The exposed edge of a β-sheet poses a double chemical problem: its backbone offers hydrogen bonds only in a fixed geometry, while the hydrophobic side chains beside it have to be covered without stranding their polar neighbours. Here that edge belongs to a cystatin domain-containing protein from Pseudomonadota, and the binder is a nanobody.

Target sequence: MATQLAGGWTPFHDLDATDKSLFETVVGRLLGVHYTPLFVATQVVNGTNYSFLTKAVAVYPEAPTKIVKVYVYQPLKGDTHITAFEDVPPQHTTHTS

Starting nanobody: QVQLVESGGGLVQTGGSLRLSCAASGRTSSIKTMGWFRQAPGKEREFVSSIIWDLGPTFYANSVKGRFTISRDNAKNTVYLQMNSLKAEDTAVYYCAAGNSMTVLTEYGREADYWGQGTQVTVSS

The predicted pose of the binder on its target:
Amino acid sequence: MATQLAGGWTPFHDLDATDKSLFETVVGRLLGVHYTPLFVATQVVNGTNYSFLTKAVAVYPEAPTKIVKVYVYQPLKGDTHITAFEDVPPQHTTHTS
Amino acid sequence: QVQLVESGGGLVQTGGSLRLSCAASGRTSSIKTMGWFRQAPGKEREFVSSIIWDLGPTFYANSVKGRFTISRDNAKNTVYLQMNSLKAEDTAVYYCAAGNSMTVLTEYGREADYWGQGTQVTVSS
């Protein structure tokens, strides 16, 4: 499937080994906050957009746990990189990408 | 609706240090990210460093990693850039930038909602 067609986002699903490796390389190296990916959604564009539903805990005593989406773009050519963070409201609503 | 004012620039010798400040005023509750860019004469503006305000992650251009540190004031609305081990290639006008979303300011995402007027940093050999 070598395609650059824009598509919708997949539903959030479990990370496979490639997703875990990508997240660790791009997000896991950030300092000051410990990020644990919970689920991932993907979207085919000119490359792949990733949305990681992520637990974030700042590295200081009694830091609160936050849930955020971490957006990562993997281009066809070039470096995979973080593009944005998005707050997730504290609630039980469905997760969509 | 947000004004950014840089300060702390100046003339410094190679190997020296400077600390830049950027104070935000106005509707600052909308600010989600802040950062620093720089532009040397005849060159394009390039990314230096940024911070996601509430979450705290920081980002650095490869050319400044290990030498520059971005931080924020606990009193809010002020970001700092500590510049150590300065080199001639660090000579530039340094601009503060801020955004209303947590879109990461880096070499890949250089769109900001607000820009400061800039402060000159000159590193002499």

The structures and binding effects described here may be plausible, but all are computed and none is measured. Numbering runs sequentially along each chain, without an antibody scheme.

At the start, CDR3 residues Met102 and Val104 pair backbone to backbone with target Phe85 and Thr83, and binder Tyr108 reaches target Asp79 and His81. From CDR2, Ile52, Leu55, Pro57 and Phe59 gather around target Phe85. Every replacement is made in the best nanobody so far, the template.

Thr103Pro changes the CDR3 residue between the two backbone pairings, which only grazes target Thr83 and Ala84. The variant is a poorer predicted binder and cannot be placed reliably on the target. Proline probably distorts the extended backbone that its neighbours need.

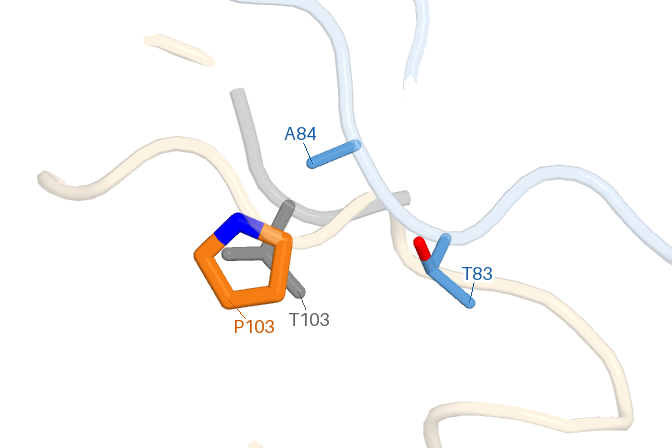
Thr103Pro beside target Thr83 and Ala84, with the old side chain gray, the new one orange and target residues blue. In every panel, a dashed line is a polar contact in that particular model; only those that persist from model to model count as bonds in the text.

Leu55Ile alters a CDR2 side chain resting on target Val68 and Phe85. The modelled interaction gets weaker, and no dependable pose emerges. Since the two residues are isomers, the position of the branch seems to matter.

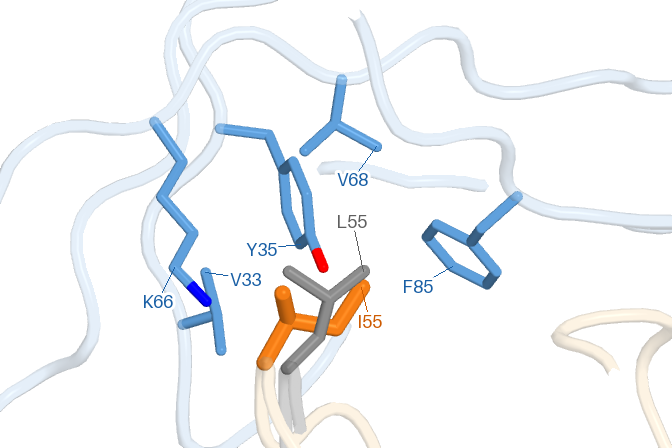
Leu55Ile with target Val33, Tyr35, Lys66, Val68 and Phe85.

Phe59His replaces the CDR2 ring lying against target Leu30 and Phe85. This is predicted to diminish binding. The pose becomes uncertain, but a smaller, more polar ring plausibly suits these hydrophobic partners less well.

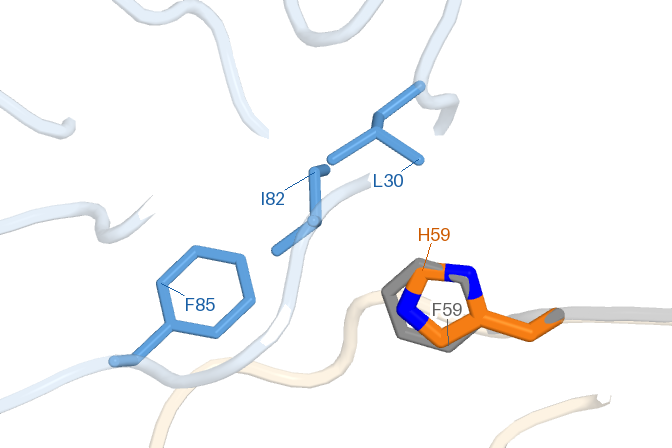
Phe59His laid onto the template's pose, with target Leu30, Ile82 and Phe85.

Arg110Gln removes a positive charge from a CDR3 position with no lasting target contact. The variant is superior by the score and becomes the template. Glutamine makes no steady contact either, so the interface contacts do not explain the gain.

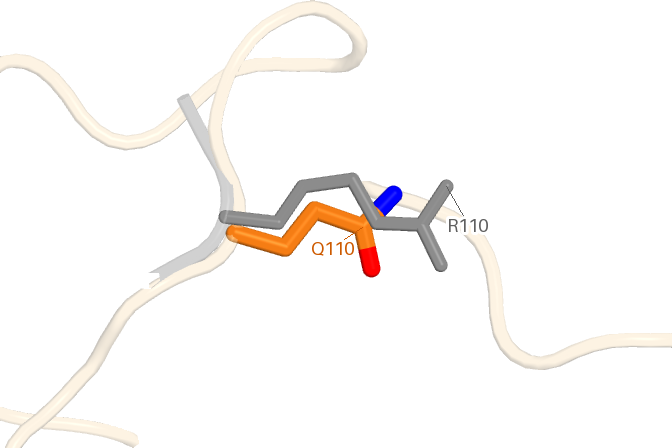
Arg110Gln, with no target residue near enough to be drawn.

Thr103Gly + Thr106Ser trims two CDR3 threonines, the first brushing target Thr83 and Ala84, the second without a regular partner. The pair is predicted to be severely damaging, and the complex has no trustworthy pose. Glycine may loosen the paired segment, though its effect cannot be separated from the serine's.

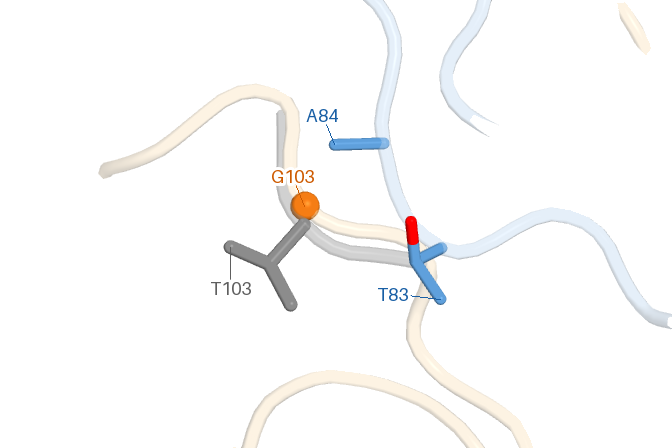
Thr103Gly beside target Thr83 and Ala84.

Pro57Gln exchanges a CDR2 proline that leans on target Phe85. The modelled interaction gets much stronger, and this variant is the new template. Gln57 lies against target Leu30, Val33 and Tyr35, and hydrogen-bonds to Tyr35 and the backbone of Leu31. Binder Asp54 also gains a backbone hydrogen bond to target Lys66, while coming near the like-charged target Asp87. The likely advantage is that glutamine reaches a further patch and brings an amide to satisfy its polar groups.

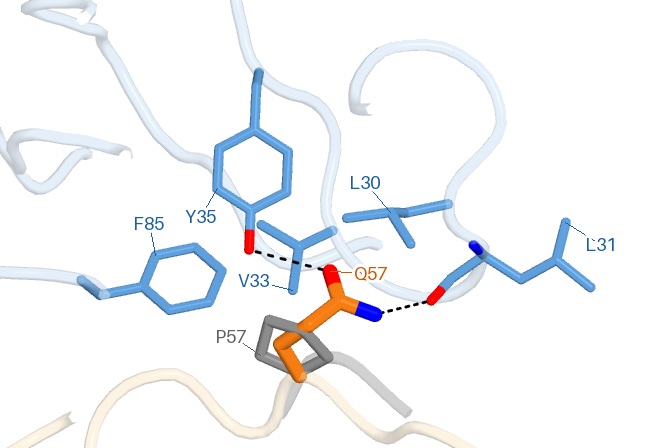
Pro57Gln with target Leu30, Leu31, Val33, Tyr35 and Phe85.

Met102Trp + Glu107Ser changes the methionine that pairs with and rests on target Phe85, along with a CDR3 glutamate lacking steady contacts. The result is a far poorer predicted binder. Tryptophan keeps the backbone bond and extends over target Glu86 and Asp87, while target Val33 trades its contact with binder Gln57 for one with Leu55. The bulky ring may shift CDR2, but neither replacement is tested alone.

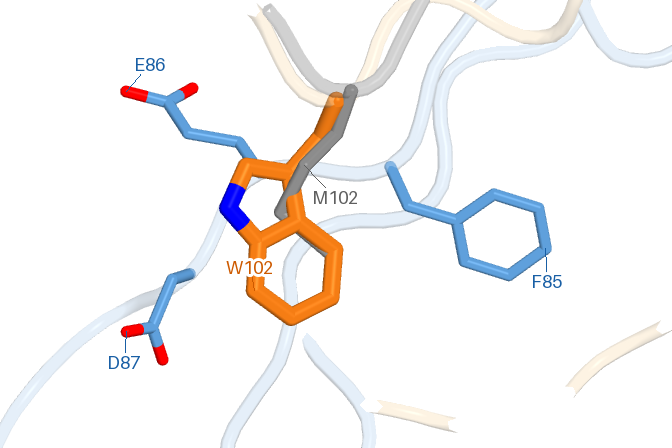
Met102Trp with target Phe85, Glu86 and Asp87.

Thr103Asp puts an acid where threonine lightly touches target Thr83 and Ala84. It is inferior by the score. Those faint contacts persist and explain little; aspartate's low preference for strands, or its charge near an acidic stretch of target, may be responsible.

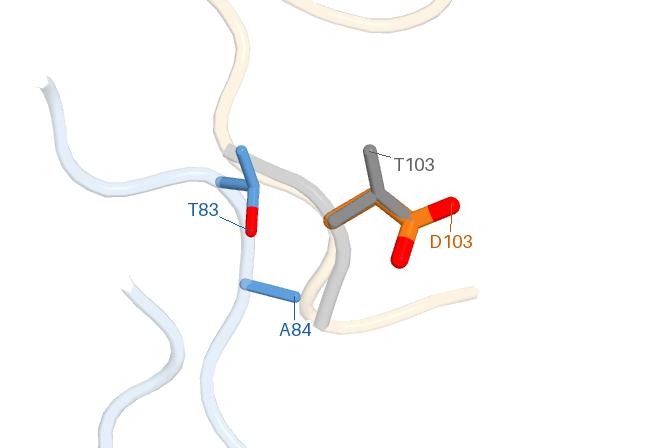
Thr103Asp beside target Thr83 and Ala84.

Thr103Arg places the opposite charge at the same lightly engaged position. It is predicted to be tolerated, with no clear gain, so the template keeps threonine. Arginine skims the same residues, suggesting that this position has room for a long side chain compatible with an extended backbone.

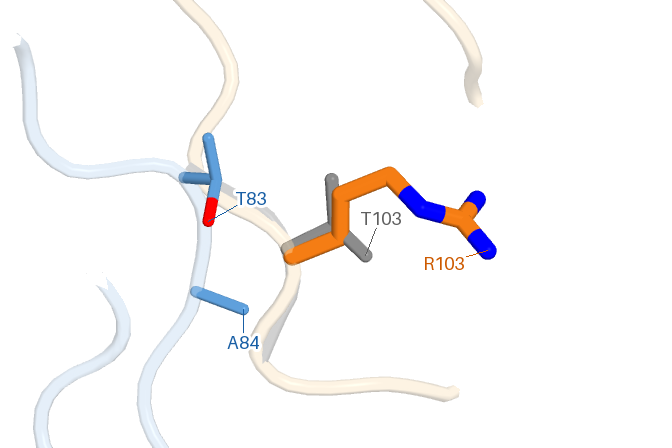
Thr103Arg beside target Thr83 and Ala84.

Phe59Ile removes the aromatic ring, which in this template touches target Leu30, Ile82 and Phe85. Predicted binding is sharply diminished. Isoleucine holds none of those contacts, so hydrophobicity without the ring's reach appears insufficient.

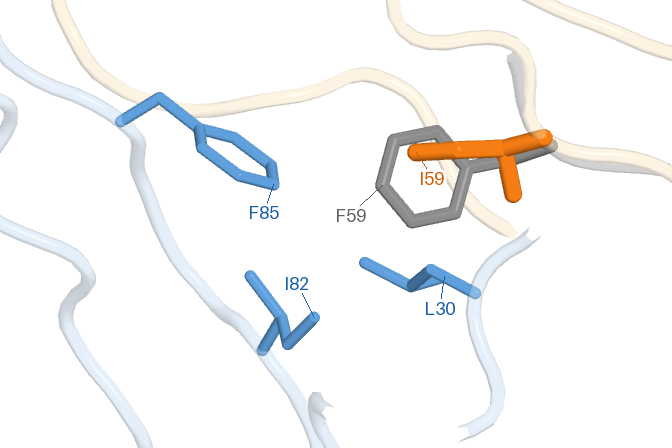
Phe59Ile with target Leu30, Ile82 and Phe85.

Ile52Leu + Met102Arg changes a CDR2 and a CDR3 residue that both lie on target Phe85. The modelled interaction is essentially unchanged, and the template stays. Leu52 still touches that ring. Arg102 keeps the backbone bond and adds a salt bridge to target Glu86 and a hydrogen bond to target Tyr71. The cost of desolvating these groups may cancel their benefit, or the two replacements may offset each other.

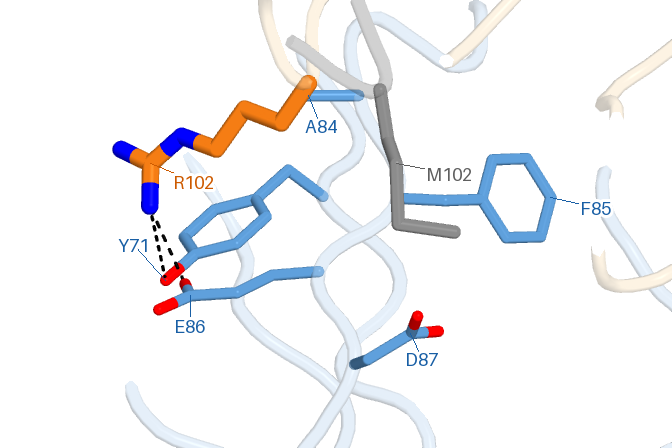
Met102Arg with target Tyr71, Ala84, Phe85, Glu86 and Asp87.

Ser101Thr + Thr106Asp alters two CDR3 residues with no consistent target contact. Together they are predicted to boost binding, and both enter the template. Thr101 remains without a partner and Asp106 just grazes target Ile82. Nearby, binder Met102 gains contact with target Asp87, and binder Val104 exchanges target Ala84 for Ile82. The loop may settle more favorably, though neither replacement can be credited alone.

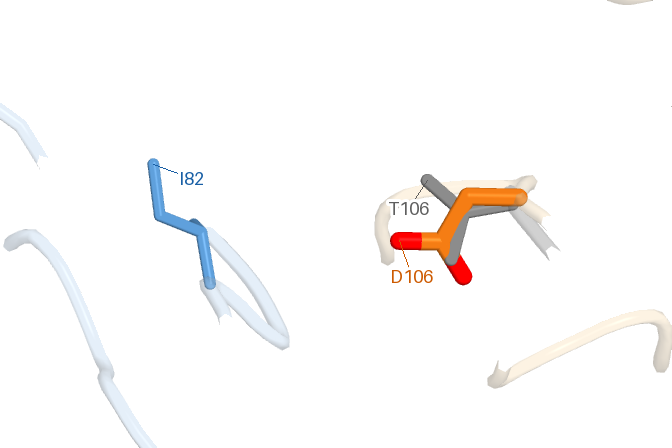
Thr106Asp beside target Ile82.

Leu55Ile + Gln57Phe changes the leucine now touching target Lys66, Val68 and Phe85, and the glutamine bonded to target Leu31 and Tyr35. The variant is far inferior by the score. Phe57 covers the glutamine's patch without its hydrogen bonds, Ile55 retains only target Phe85, and binder Phe59 loses target Leu30 and Phe85. Both replacements may contribute, as Leu55Ile alone is already unfavorable in the starting design.

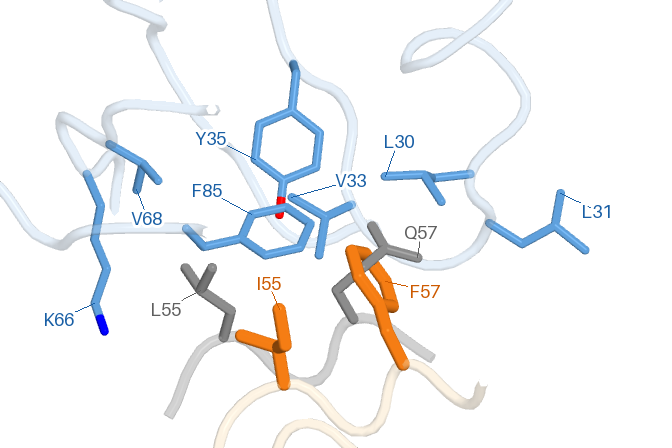
Leu55Ile + Gln57Phe with target Leu30, Leu31, Tyr35, Val68 and Phe85.

Gln57Pro restores the original residue in place of the amide that engages target Leu30, Leu31, Val33 and Tyr35. The modelled interaction gets much weaker. Proline touches only target Phe85, supporting the view that glutamine's reach and hydrogen bonds still matter in this template.

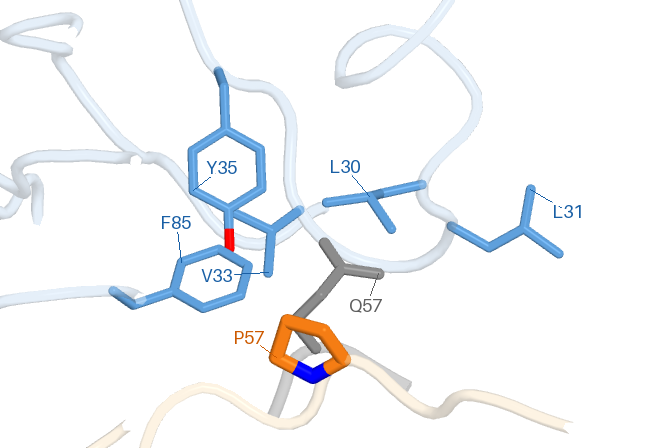
Gln57Pro with target Leu30, Leu31, Val33, Tyr35 and Phe85.

Phe59Tyr adds a hydroxyl to the ring seated on target Leu30 and Phe85. This is predicted to be highly damaging. Tyrosine keeps only the Leu30 contact, and binder Gln57 no longer nestles against target Val33 and Tyr35. Accommodating the hydroxyl probably displaces the ring and disturbs its neighbour.

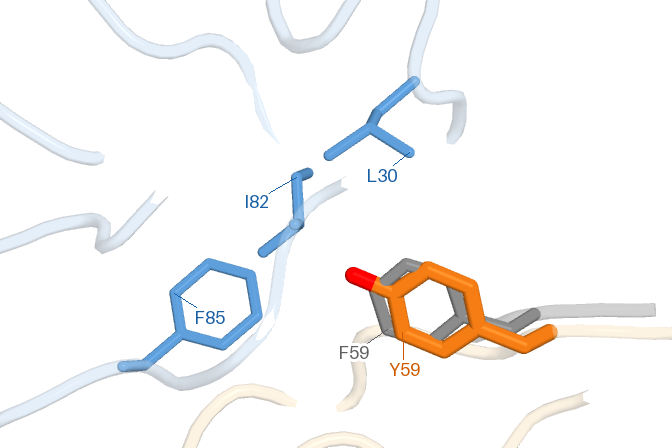
Phe59Tyr with target Leu30, Ile82 and Phe85.

Leu55Ala shortens the side chain spanning target Lys66, Val68 and Phe85. The variant is a much poorer predicted binder. Alanine merely brushes target Val33, and binder Gln57 loses its packing against target Tyr35. Taken with the isoleucine result, this suggests that both leucine's size and its shape count.

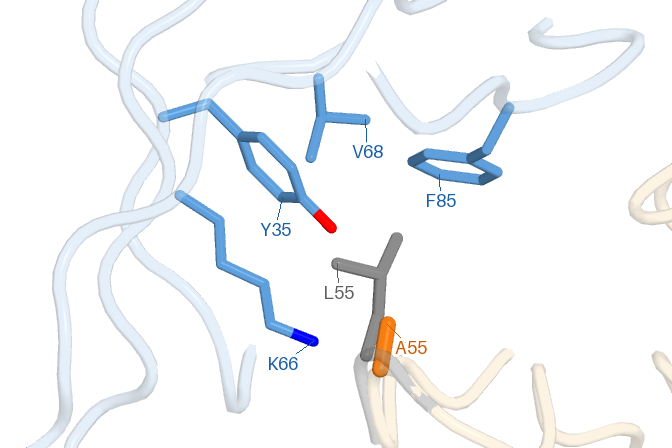
Leu55Ala with target Tyr35, Lys66, Val68 and Phe85.

The best design overall carries Pro57Gln + Ser101Thr + Thr106Asp + Arg110Gln. It is a far better predicted binder than the starting nanobody, with a confidently modelled interface.

Final sequence: QVQLVESGGGLVQTGGSLRLSCAASGRTSSIKTMGWFRQAPGKEREFVSSIIWDLGQTFYANSVKGRFTISRDNAKNTVYLQMNSLKAEDTAVYYCAAGNTMTVLDEYGQEADYWGQGTQVTVSS

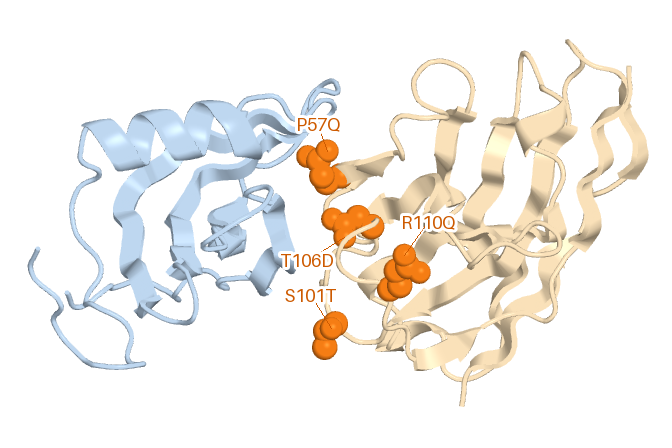
The whole final complex, with the target pale blue, the binder pale orange and side chains that differ from the start as orange spheres.

The predictions favor a binder that pairs with the target's strand and surrounds its Phe85 with well-fitted hydrophobic side chains. In CDR2, that means leucine at 55 and phenylalanine at 59, alongside an aliphatic residue at 52. Glutamine at 57 gives the largest predicted gain, apparently by combining packing with hydrogen bonds to target Leu31 and Tyr35.

In CDR3, Met102 and Val104 supply the backbone pairing, and Tyr108 covers target Asp79 and His81. Binder position 103 accepts threonine or arginine. Gln110 and the pair Thr101 and Asp106 are favored too, although they make little or no direct contact.

The predictions argue against shortening or rebranching binder Leu55, against histidine, isoleucine or tyrosine at 59, against proline at 57, and against proline or aspartate at 103. Phe57, Trp102 and Gly103 are suspect, though each appears only with another replacement. Added bulk or an extra salt bridge is no assurance of better predicted binding at this site.